A binder for a tryptophan-marked face of a GIY-YIG domain

The most distinctive residue of this site is a tryptophan on one of the target's helices, a broad aromatic surface that a binder can lean against. The target is a GIY-YIG domain-containing protein from Pseudomonadota, and the sequence we work with may be one domain of it. Every structure and every binding verdict here comes from computation, not from experiment.

Target sequence: MAFWTYMLKCADGHFYVGHSDNLEARVAAHQSGTIGGYTHCRRPVVLVWSEYFSKREEAIAAERQIKGWSRAKKRALIDGDWGLISRLARSRS

That tryptophan is Trp82. Near it lie a greasy strand, Leu47 to Trp49, which runs on to the acidic Glu51, and a helix end carrying Asp79. Arg87 and Arg90 add positive charge on the other side. The binder is an antibody Fv, a VH and a VL, each numbered sequentially along its chain.

Starting design: VH: DVQLQQSGAELVRPGASVKLSCKASGYLFLNSWIHWVKQTPVHGLEWIGAIDPLTGRDAYSQKFKGKATKTADKSSSTAYMELRSLTSEDSAVYYCTIFHMIGGFRNYWGQGTLVTVSS VL: DIVMTQSPKSMSMSVGERVTLSCKASENIDNLLSWYQQKPEQSPKLLIYGASNRKTGVPDRFTGSGSATDFTLTLSSVQAEDLADYYCGQYYRKPYTFGAGTKLELK

Predicted starting complex, target first:
Amino acid sequence: MAFWTYMLKCADGHFYVGHSDNLEARVAAHQSGTIGGYTHCRRPVVLVWSEYFSKREEAIAAERQIKGWSRAKKRALIDGDWGLISRLARSRS
Amino acid sequence: DVQLQQSGAELVRPGASVKLSCKASGYLFLNSWIHWVKQTPVHGLEWIGAIDPLTGRDAYSQKFKGKATKTADKSSSTAYMELRSLTSEDSAVYYCTIFHMIGGFRNYWGQGTLVTVSS
Amino acid sequence: DIVMTQSPKSMSMSVGERVTLSCKASENIDNLLSWYQQKPEQSPKLLIYGASNRKTGVPDRFTGSGSATDFTLTLSSVQAEDLADYYCGQYYRKPYTFGAGTKLELK
């Protein structure tokens, strides 16, 4: 069974991180406004990163990890720049 | 099963162009930066650049700027690399490859495409 | 660009020997180094990432070590199926770069 962790860029430039067992449907629900909460008032939203997992627990763990990242690290993730992610982690306060 | 499938070998003339392809599974394609790597006996492995099919963002080595153009087609889950103004120095095996660090390290390589430039 | 220097260029050895391959970076790359194995007519295969983390399925006779600029790949007891070319590559800073490789051959 497939699970995803994903990141949306919101209209205000902030990032939302979530997980789902149906990525396409979940992104569509955020975009249409049928999901309340953080993204509803910050539409339009754009999918900017996602990752596949075979287990739900892995997707949840990835979500928790990435939610805690700075904006700079989230941008580096979008760019696929693992070196920059590492350098930013080393310099964090 | 998840794979990177590359187009077949190319025998081309100097000055021509060639367009190489790398097909991935749909979810792998949208979840990954797709990297291109050149291999020759003289220079070994050289990173050409990468493209993110999800966002359209790209990056490239300065050495290959102007030689290689990368594109991606979401509908076919295929990344492309066009090499232009071919010379014998462009004869190589070209790989597409993916690597990720979230949730463990994952690395996939296509089987490679041999390009031979000869008159 | 970060220059990756591998040594030796080639090595002949007998099955069961301990082998150490060197990879040196021209500047600090933390631990963001991978080791790849490539057999004839095949694409590269990842062995080690993050300098020392063995990819799932790679035999424990393969050990990566080092940090900053000096890295090694050690095979504790070489087997016949380990005869291949070995490359290191850095993913610390673009453009990503690779060493020239070390060829392991039978004596």
């Amino acid at each position: 069974m497939a699970f995803w962790t994903y990141m949306l860029k919101c209209a205000d430039g902030h990032f939302y991180v979530g997980h789902s067992d149906n990525l396409e449907a979940r992104v569509a629900a955020h975009q249409s406004g049928t999901i309340g909460g953080y993204t509803h008032c910050r539409r339009p939203v754009v999918l900017v990163w996602s990752e596949y997992f075979s287990k739900r627990e892995e997707a949840i763990a990835a979500e928790r990890q990435i939610k805690g990242w700075s904006r700079a690290k989230k941008r580096a993730l979008i760019d696929g720049d693992w070196g920059l992610i590492s350098r930013l982690a080393r310099s964090r306060s | 099963d998840v794979q990177l499938q590359q187009s077949g070998a190319e025998l081309v003339r100097p000055g021509a162009s060639v367009k190489l392809s790398c097909k991935a599974s749909g979810y792998l394609f949208l979840n990954s930066w797709i990297h291109w790597v050149k291999q020759t006996p003289v220079h070994g492995l050289e990173w050409i650049g990468a493209i993110d099919p999800l966002t359209g963002r790209d990056a490239y080595s300065q050495k290959f700027k102007g030689k290689a153009t990368k594109t991606a087609d979401k509908s076919s889950s295929t990344a492309y690399m066009e090499l232009r103004s071919l010379t014998s120095e462009d004869s190589a095996v070209y790989y597409c490859t993916i690597f990720h660090m979230i949730g463990g390290f994952r690395n996939y390589w296509g089987q490679g495409t041999l390009v031979t430039v000869s008159s | 660009d970060i220059v990756m220097t591998q040594s030796p260029k080639s090595m002949s050895m007998s099955v069961g020997e301990r082998v150490t391959l060197s990879c040196k970076a021209s500047e600090n790359i933390d631990n963001l180094l991978s080791w790849y194995q490539q057999k004839p007519e095949q694409s590269p295969k990842l062995l080690i990432y993050g300098a020392s983390n063995r990819k799932t399925g790679v035999p424990d006779r393969f050990t990566g070590s080092g940090s900053a600029t000096d890295f090694t790949l050690t095979l504790s007891s070489v087997q016949a199926e380990d005869l291949a070319d070995y490359y290191c590559g850095q993913y610390y800073r673009k453009p990503y770069t690779f060493g020239a490789g070390t060829k392991l051959e039978l004596k």

In the starting model, Phe99, Met101 and Ile102 of VH gather around Trp82. Leu54 of VH covers the greasy strand, Arg57 of VH pairs with Asp79, and Asp30 of VL pairs with Arg90. The starting design is our first current lead, and each candidate is compared with the lead of its moment.

1. Candidate 1 puts isoleucine in place of Leu54, in CDR-H2 of VH. From what the model says, this replacement likely enhances binding, and it becomes the current lead. Leu54 lies against Leu47, Val48 and Trp49 of the target, and Ile54 touches the same three. The two side chains are equally greasy and equal in size, differing only in where they branch, so the gain may come from a better fit of shape. Elsewhere contacts shift both ways: Tyr27 of VH reaches the target's Ala2, while Asn31 of VH gives up its hydrogen bond to Ser50.

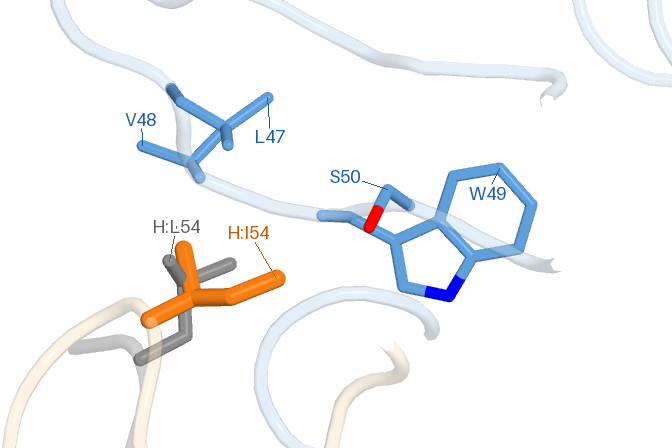
Isoleucine in place of Leu54 of VH, with Leu47, Val48, Trp49 and Ser50 of the target; the old side chain is gray, the new one orange and the target's residues blue. These views use one predicted model apiece and draw its polar contacts as dashes; the text counts only contacts that most of the models share.

2. Candidate 2 puts glutamine in place of Gly103, in CDR-H3 of VH. After this replacement, the binder is predicted to hold on to the target about as tightly as the current lead does, so the lead stays. Gly103 has no side chain to offer and only grazes Phe53 and Gln65. Gln103 settles against Ala61 and Ala62 and forms a hydrogen bond to Gln65 of the target. In the same model, Arg106 of VH loses its hydrogen bond to the backbone of Tyr52, and Tyr91 of VL comes away from Trp82. The new polar contact is perhaps paid for by those losses.

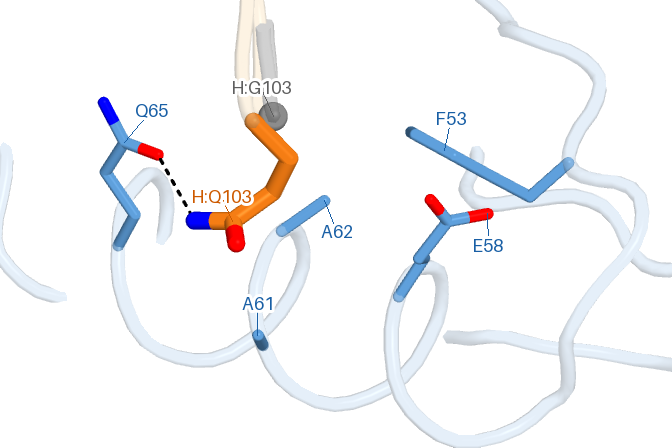
Glutamine in place of Gly103 of VH, with Phe53, Glu58, Ala61, Ala62 and Gln65 of the target.

3. Candidate 3 makes two replacements in VH: glycine in place of Tyr27 in CDR-H1, and asparagine in place of His100 in CDR-H3. Picture the target bound by this variant: it is predicted to associate less readily than the current lead, which is kept. Tyr27 rests on Ala2, Trp4 and Tyr52 of the target, and Gly27 merely brushes Tyr52. Asn100 keeps the hydrogen bond that His100 makes to Glu51, and also touches Trp82. The missing aromatic ring at position 27 is a plausible cause, but the two changes come together and neither can be blamed alone. On the VL side, Leu32 and Tyr91 also lose Trp82.

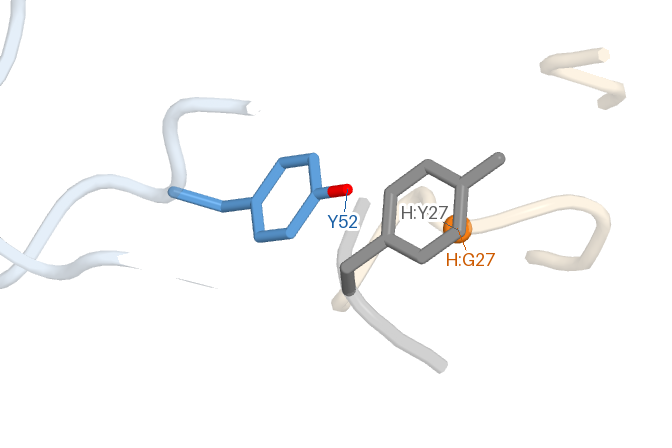
Glycine in place of Tyr27 of VH, the old binder laid onto the new pose, with Tyr52 of the target.

4. Candidate 4 makes one replacement in each chain: isoleucine in place of Trp33 in CDR-H1 of VH, and tyrosine in place of Leu32 in CDR-L1 of VL. This variant is thought to leave the binder far less able to bind the target, and the current lead stands. Trp33 hydrogen-bonds to the backbone of Ile78 and lies against Asp79. Ile33 cannot form that hydrogen bond, and it keeps no lasting contact with the target. Tyr32 still touches Trp82, as Leu32 does, and adds Ser86. The lost contacts of Trp33 may well matter, yet this candidate cannot separate them from the effect of a bulkier residue in VL.

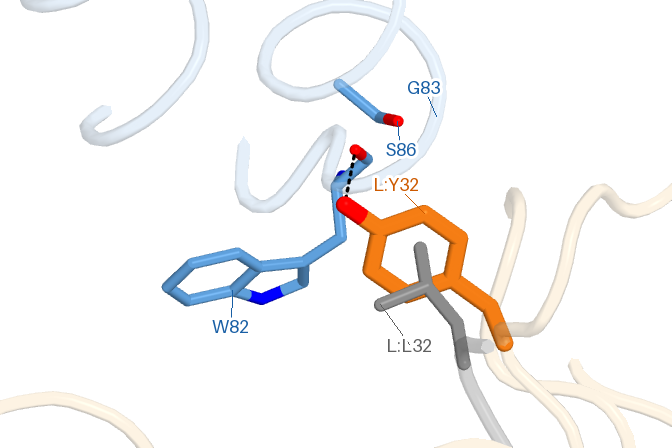
Tyrosine in place of Leu32 of VL, with Trp82, Gly83 and Ser86 of the target.

5. Candidate 5 puts tryptophan in place of Leu32, in CDR-L1 of VL, with nothing else altered. Versus the current lead, this variant is probably the weaker binder by a wide margin, so the lead is unchanged. Leu32 sits on the target's Trp82. Trp32 leaves that surface and turns to Ser86, where it gains both contact and a hydrogen bond. Tyr91 of VL parts from Trp82 as well. A likely reading is that the larger side chain is too bulky for this spot, and that one new hydrogen bond does not make up for it.

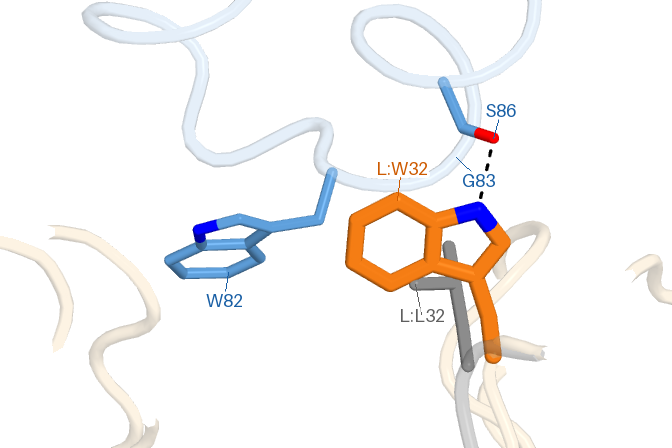
Tryptophan in place of Leu32 of VL, with Trp82, Gly83 and Ser86 of the target.

6. Candidate 6 makes two replacements in VL: valine in place of Leu32 in CDR-L1, and glycine in place of Arg93 in CDR-L3. From what the model says, the pair likely has no real effect on binding, and the current lead remains. Val32 is shorter than Leu32 and only skims Trp82 and Ser86. Position 93 has no steady contact with the target either before or after. Meanwhile Asp30 of VL gains contact with Arg90. A small greasy residue at position 32 seems to be tolerated, even when it gives up most of its hold on Trp82.

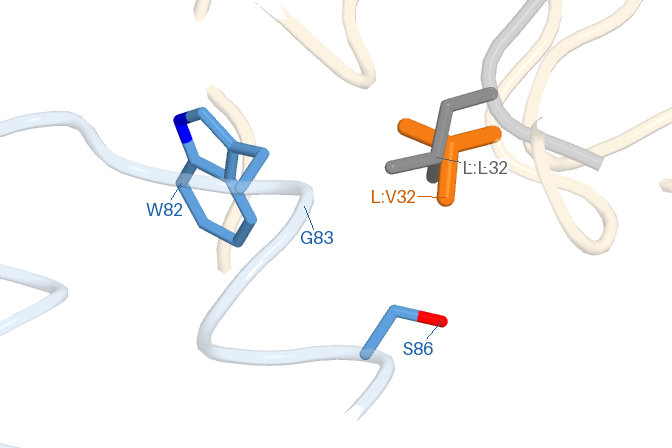
Valine in place of Leu32 of VL, with Trp82, Gly83 and Ser86 of the target.

7. Candidate 7 makes one replacement in each chain: leucine in place of Ile102 in CDR-H3 of VH, and histidine in place of Tyr92 in CDR-L3 of VL. After these, the binder is expected to hold on to the target more loosely than the current lead does, and the lead is retained. Ile102 fills a greasy pocket of Trp49, Ala62, Ile66, Trp69, Leu77 and Trp82. Leu102 keeps the three tryptophans and Ile66 but loses Ala62 and Leu77. Tyr92 bonds backbone to backbone with Gly83 and also hydrogen-bonds to Arg87; His92 keeps only Arg87. Poorer filling of the pocket may contribute, though the two changes cannot be told apart.

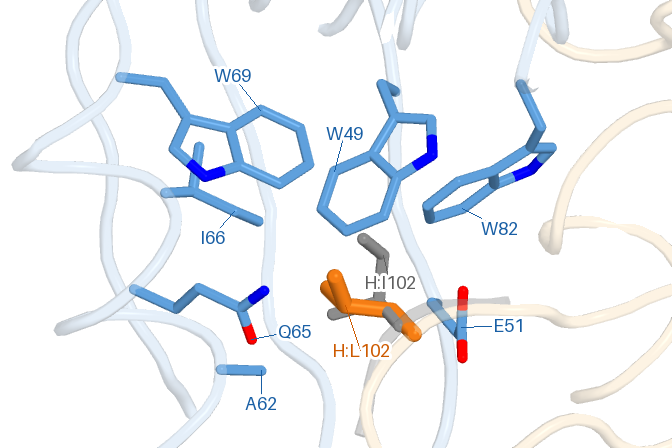
Leucine in place of Ile102 of VH, with Trp49, Glu51, Ala62, Gln65, Ile66, Trp69 and Trp82 of the target.

8. Candidate 8 makes one replacement in each chain: glycine in place of His100 in CDR-H3 of VH, and phenylalanine in place of Tyr96 in CDR-L3 of VL. Picture the target bound by this variant: it is predicted to associate more readily than the current lead, and it takes over as lead. The contacts do not explain why. His100 gives up its hydrogen bond to Glu51, and Gly100 scarcely meets that residue. Phe96 lacks the hydroxyl of Tyr96, and the hydrogen bond to the backbone of Gly80 goes with it. Arg106 of VH also loses its hydrogen bond to the backbone of Tyr52. The gain belongs to the pair, not to either change by itself.

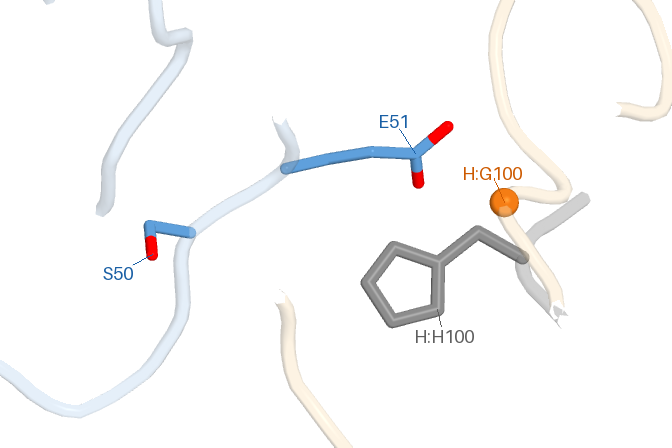
Glycine in place of His100 of VH, with Ser50 and Glu51 of the target.

9. Candidate 9 puts phenylalanine in place of Leu30, in CDR-H1 of VH. This variant is thought to leave the binder just as able to bind the target, so the current lead holds its place. Leu30 lies on Leu23 and Glu24 of the target, and Phe30 does the same. The hydrogen bond to Ser50 survives too, as it comes from the binder's backbone, not from the side chain being exchanged. Leu28 of VH picks up contact with Tyr52. One greasy residue stands in for another here, and the larger ring appears to bring no clear benefit.

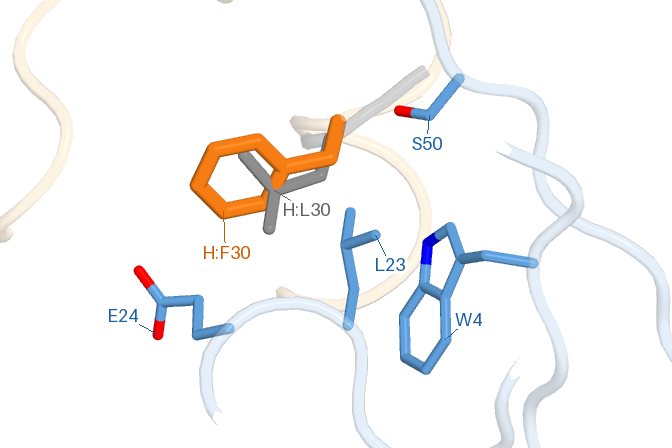
Phenylalanine in place of Leu30 of VH, with Trp4, Leu23, Glu24 and Ser50 of the target.

10. Candidate 10 makes two replacements in CDR-H1 of VH: phenylalanine in place of Leu30, and leucine in place of Ile34. Versus the current lead, this variant is probably an equally good binder, and the lead is not replaced. Phe30 repeats the contacts of Leu30 with Leu23, Glu24 and Ser50. Position 34 has no steady contact with the target, whether it holds isoleucine or leucine. Ser32 of VH gains a touch on Trp49. With the direct contacts so well preserved, a level result is no surprise.

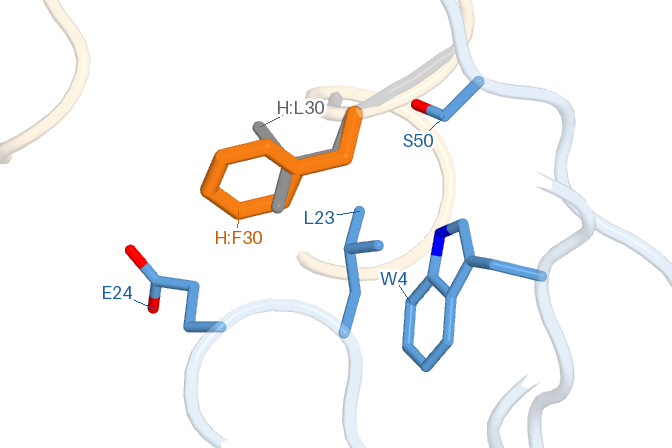
Phenylalanine in place of Leu30 of VH, with Trp4, Leu23, Glu24 and Ser50 of the target.

11. Candidate 11 puts leucine in place of Ile54, in CDR-H2 of VH. From what the model says, this replacement likely diminishes binding, and the current lead is kept. Ile54 covers Leu47, Val48, Trp49 and Ser50 of the target; Leu54 keeps the first three and loses Ser50. Losses also appear in CDR-H1, where Asn31 drops its hydrogen bond to the backbone of Tyr52 and Ser32 drops its backbone pairing with Ser50. As the two side chains match in size and greasiness, the branching next to the backbone probably suits this strand better.

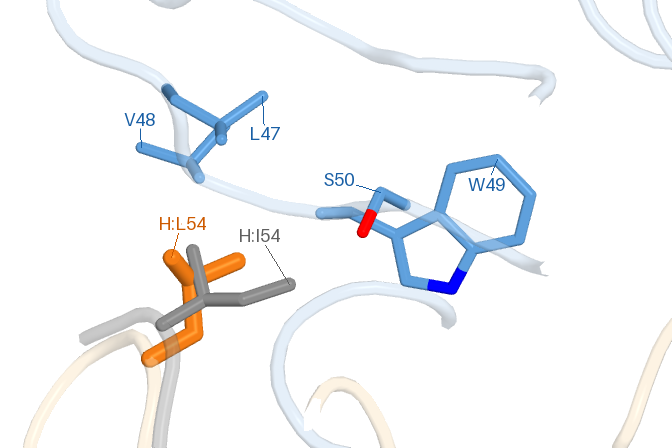
Leucine in place of Ile54 of VH, with Leu47, Val48, Trp49 and Ser50 of the target.

12. Candidate 12 makes two replacements in VH: leucine in place of Ile34 in CDR-H1, and tryptophan in place of Phe99 in CDR-H3. After these, the binder is predicted to hold on to the target more tightly than the current lead does, and it becomes the new lead. Neither position has steady contact with the target before or after, so any benefit is presumably indirect. Around them, Leu30 of VH reaches Trp4, Ser32 reaches Trp49, and Arg57 gains a hydrogen bond to the backbone of Ile78. Against that, Ile54 loses Trp49 and Ser50. The contacts do not say which of the two changes matters.

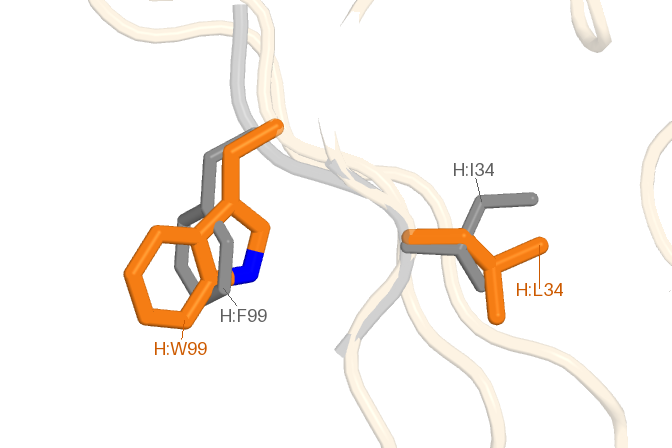
Leucine in place of Ile34 and tryptophan in place of Phe99, both in VH, with no target residue close enough to be drawn.

13. Candidate 13 makes one replacement in each chain: valine in place of Ile54 in CDR-H2 of VH, and aspartate in place of Asn28 in CDR-L1 of VL. Picture the target bound by this variant: it is predicted to associate as readily as the current lead, which stays in place. Ile54 now rests on Leu47 and Val48, while the smaller Val54 keeps only Leu47. Asn28 just grazes Arg90. Asp28 carries a charge opposite to that arginine, yet no steady contact forms. Valine shares isoleucine's branching, which may be why so little changes.

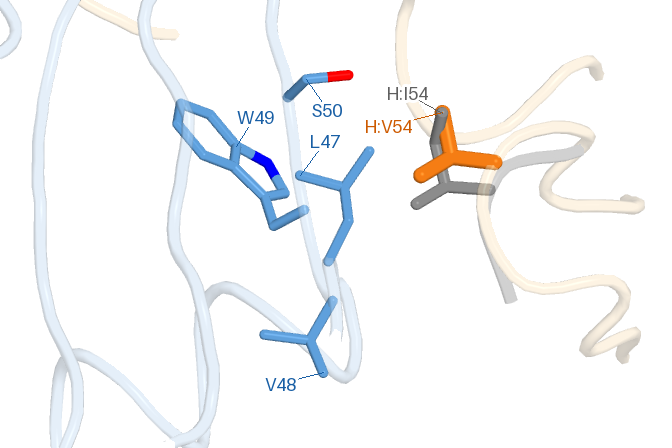
Valine in place of Ile54 of VH, with Leu47, Val48, Trp49 and Ser50 of the target.

14. Candidate 14 makes one replacement in each chain: asparagine in place of Arg106 in CDR-H3 of VH, and methionine in place of Asn28 in CDR-L1 of VL. This variant is thought to leave the binder just as able to bind the target, and the current lead carries on. Arg106 forms a salt bridge with Glu51 and lies on Phe53. Asn106 is shorter and uncharged, so the salt bridge disappears and only a light touch on Tyr52 and Phe53 is left. Met28 finds no steady partner. Trp99 and Met101 of VH gain contacts with Trp82 and Leu77, which perhaps offsets the loss.

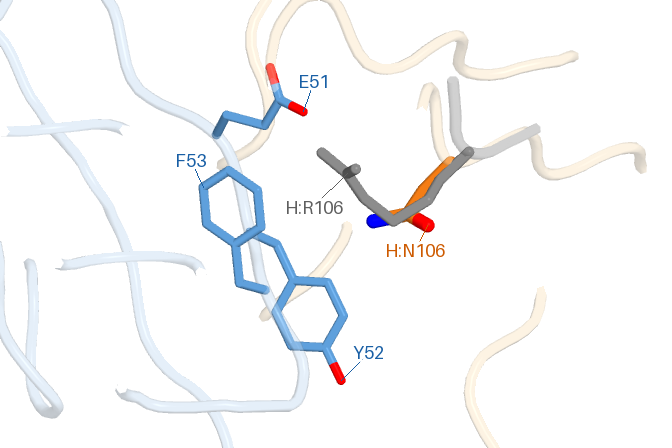
Asparagine in place of Arg106 of VH, with Glu51, Tyr52 and Phe53 of the target.

15. Candidate 15 puts lysine in place of Arg106, in CDR-H3 of VH. Versus the current lead, this variant is probably an equally good binder, and the lead does not change. Lys106 keeps the positive charge and the salt bridge with Glu51, but loses the contact that Arg106 makes with Phe53. Keeping the charge likely preserves most of what this position offers.

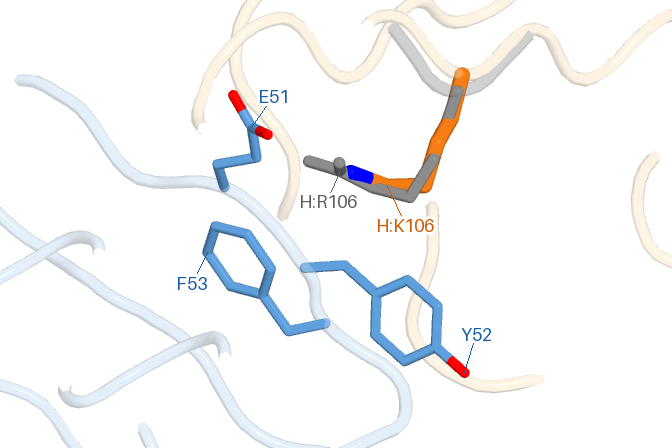
Lysine in place of Arg106 of VH, with Glu51, Tyr52 and Phe53 of the target.

The overall best is therefore candidate 12. It differs from the starting design by Ile54, Gly100, Leu34 and Trp99 in VH and Phe96 in VL, and it is predicted to be a far better binder than that start.

Final design: VH: DVQLQQSGAELVRPGASVKLSCKASGYLFLNSWLHWVKQTPVHGLEWIGAIDPITGRDAYSQKFKGKATKTADKSSSTAYMELRSLTSEDSAVYYCTIWGMIGGFRNYWGQGTLVTVSS VL: DIVMTQSPKSMSMSVGERVTLSCKASENIDNLLSWYQQKPEQSPKLLIYGASNRKTGVPDRFTGSGSATDFTLTLSSVQAEDLADYYCGQYYRKPFTFGAGTKLELK

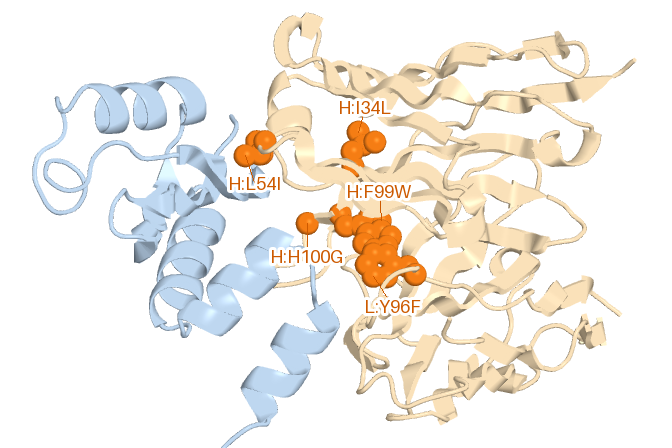
The whole final complex, with the target pale blue, the binder pale orange, and the side chains that differ from the start as orange spheres.

So what does this target want from a binder? The predictions favor a greasy, well-shaped core. At position 54 of VH, facing Leu47 and Val48, they favor isoleucine over leucine in both directions tested, and valine seems acceptable. At position 102 of VH, isoleucine fits the pocket lined by Trp49, Ile66, Trp69 and Trp82; leucine looks poorer, though it was tried only alongside a change at Tyr92 of VL. At position 32 of VL, beside Trp82, the advice is to stay small and greasy. Leucine and valine serve, tryptophan is best avoided, and tyrosine is suspect.

Around that core, aromatic residues look worth keeping at positions 27 and 33 of VH, the first against Ala2, Trp4 and Tyr52, the second against Asp79 and the backbone of Ile78. Both lessons rest on paired changes, so hold them loosely. Position 30 of VH accepts leucine or phenylalanine.

Charge needs more care. The final model pairs Arg57 of VH with Asp79 and Asp30 of VL with Arg90, and neither residue was varied. Arg106 of VH pairs with Glu51, yet lysine and even asparagine are predicted to do about as well there, so that salt bridge may not be essential. An added polar contact, such as Gln103 of VH, does not guarantee a gain. And positions 34 and 99 of VH remind us that residues with no steady hold on the target may still matter.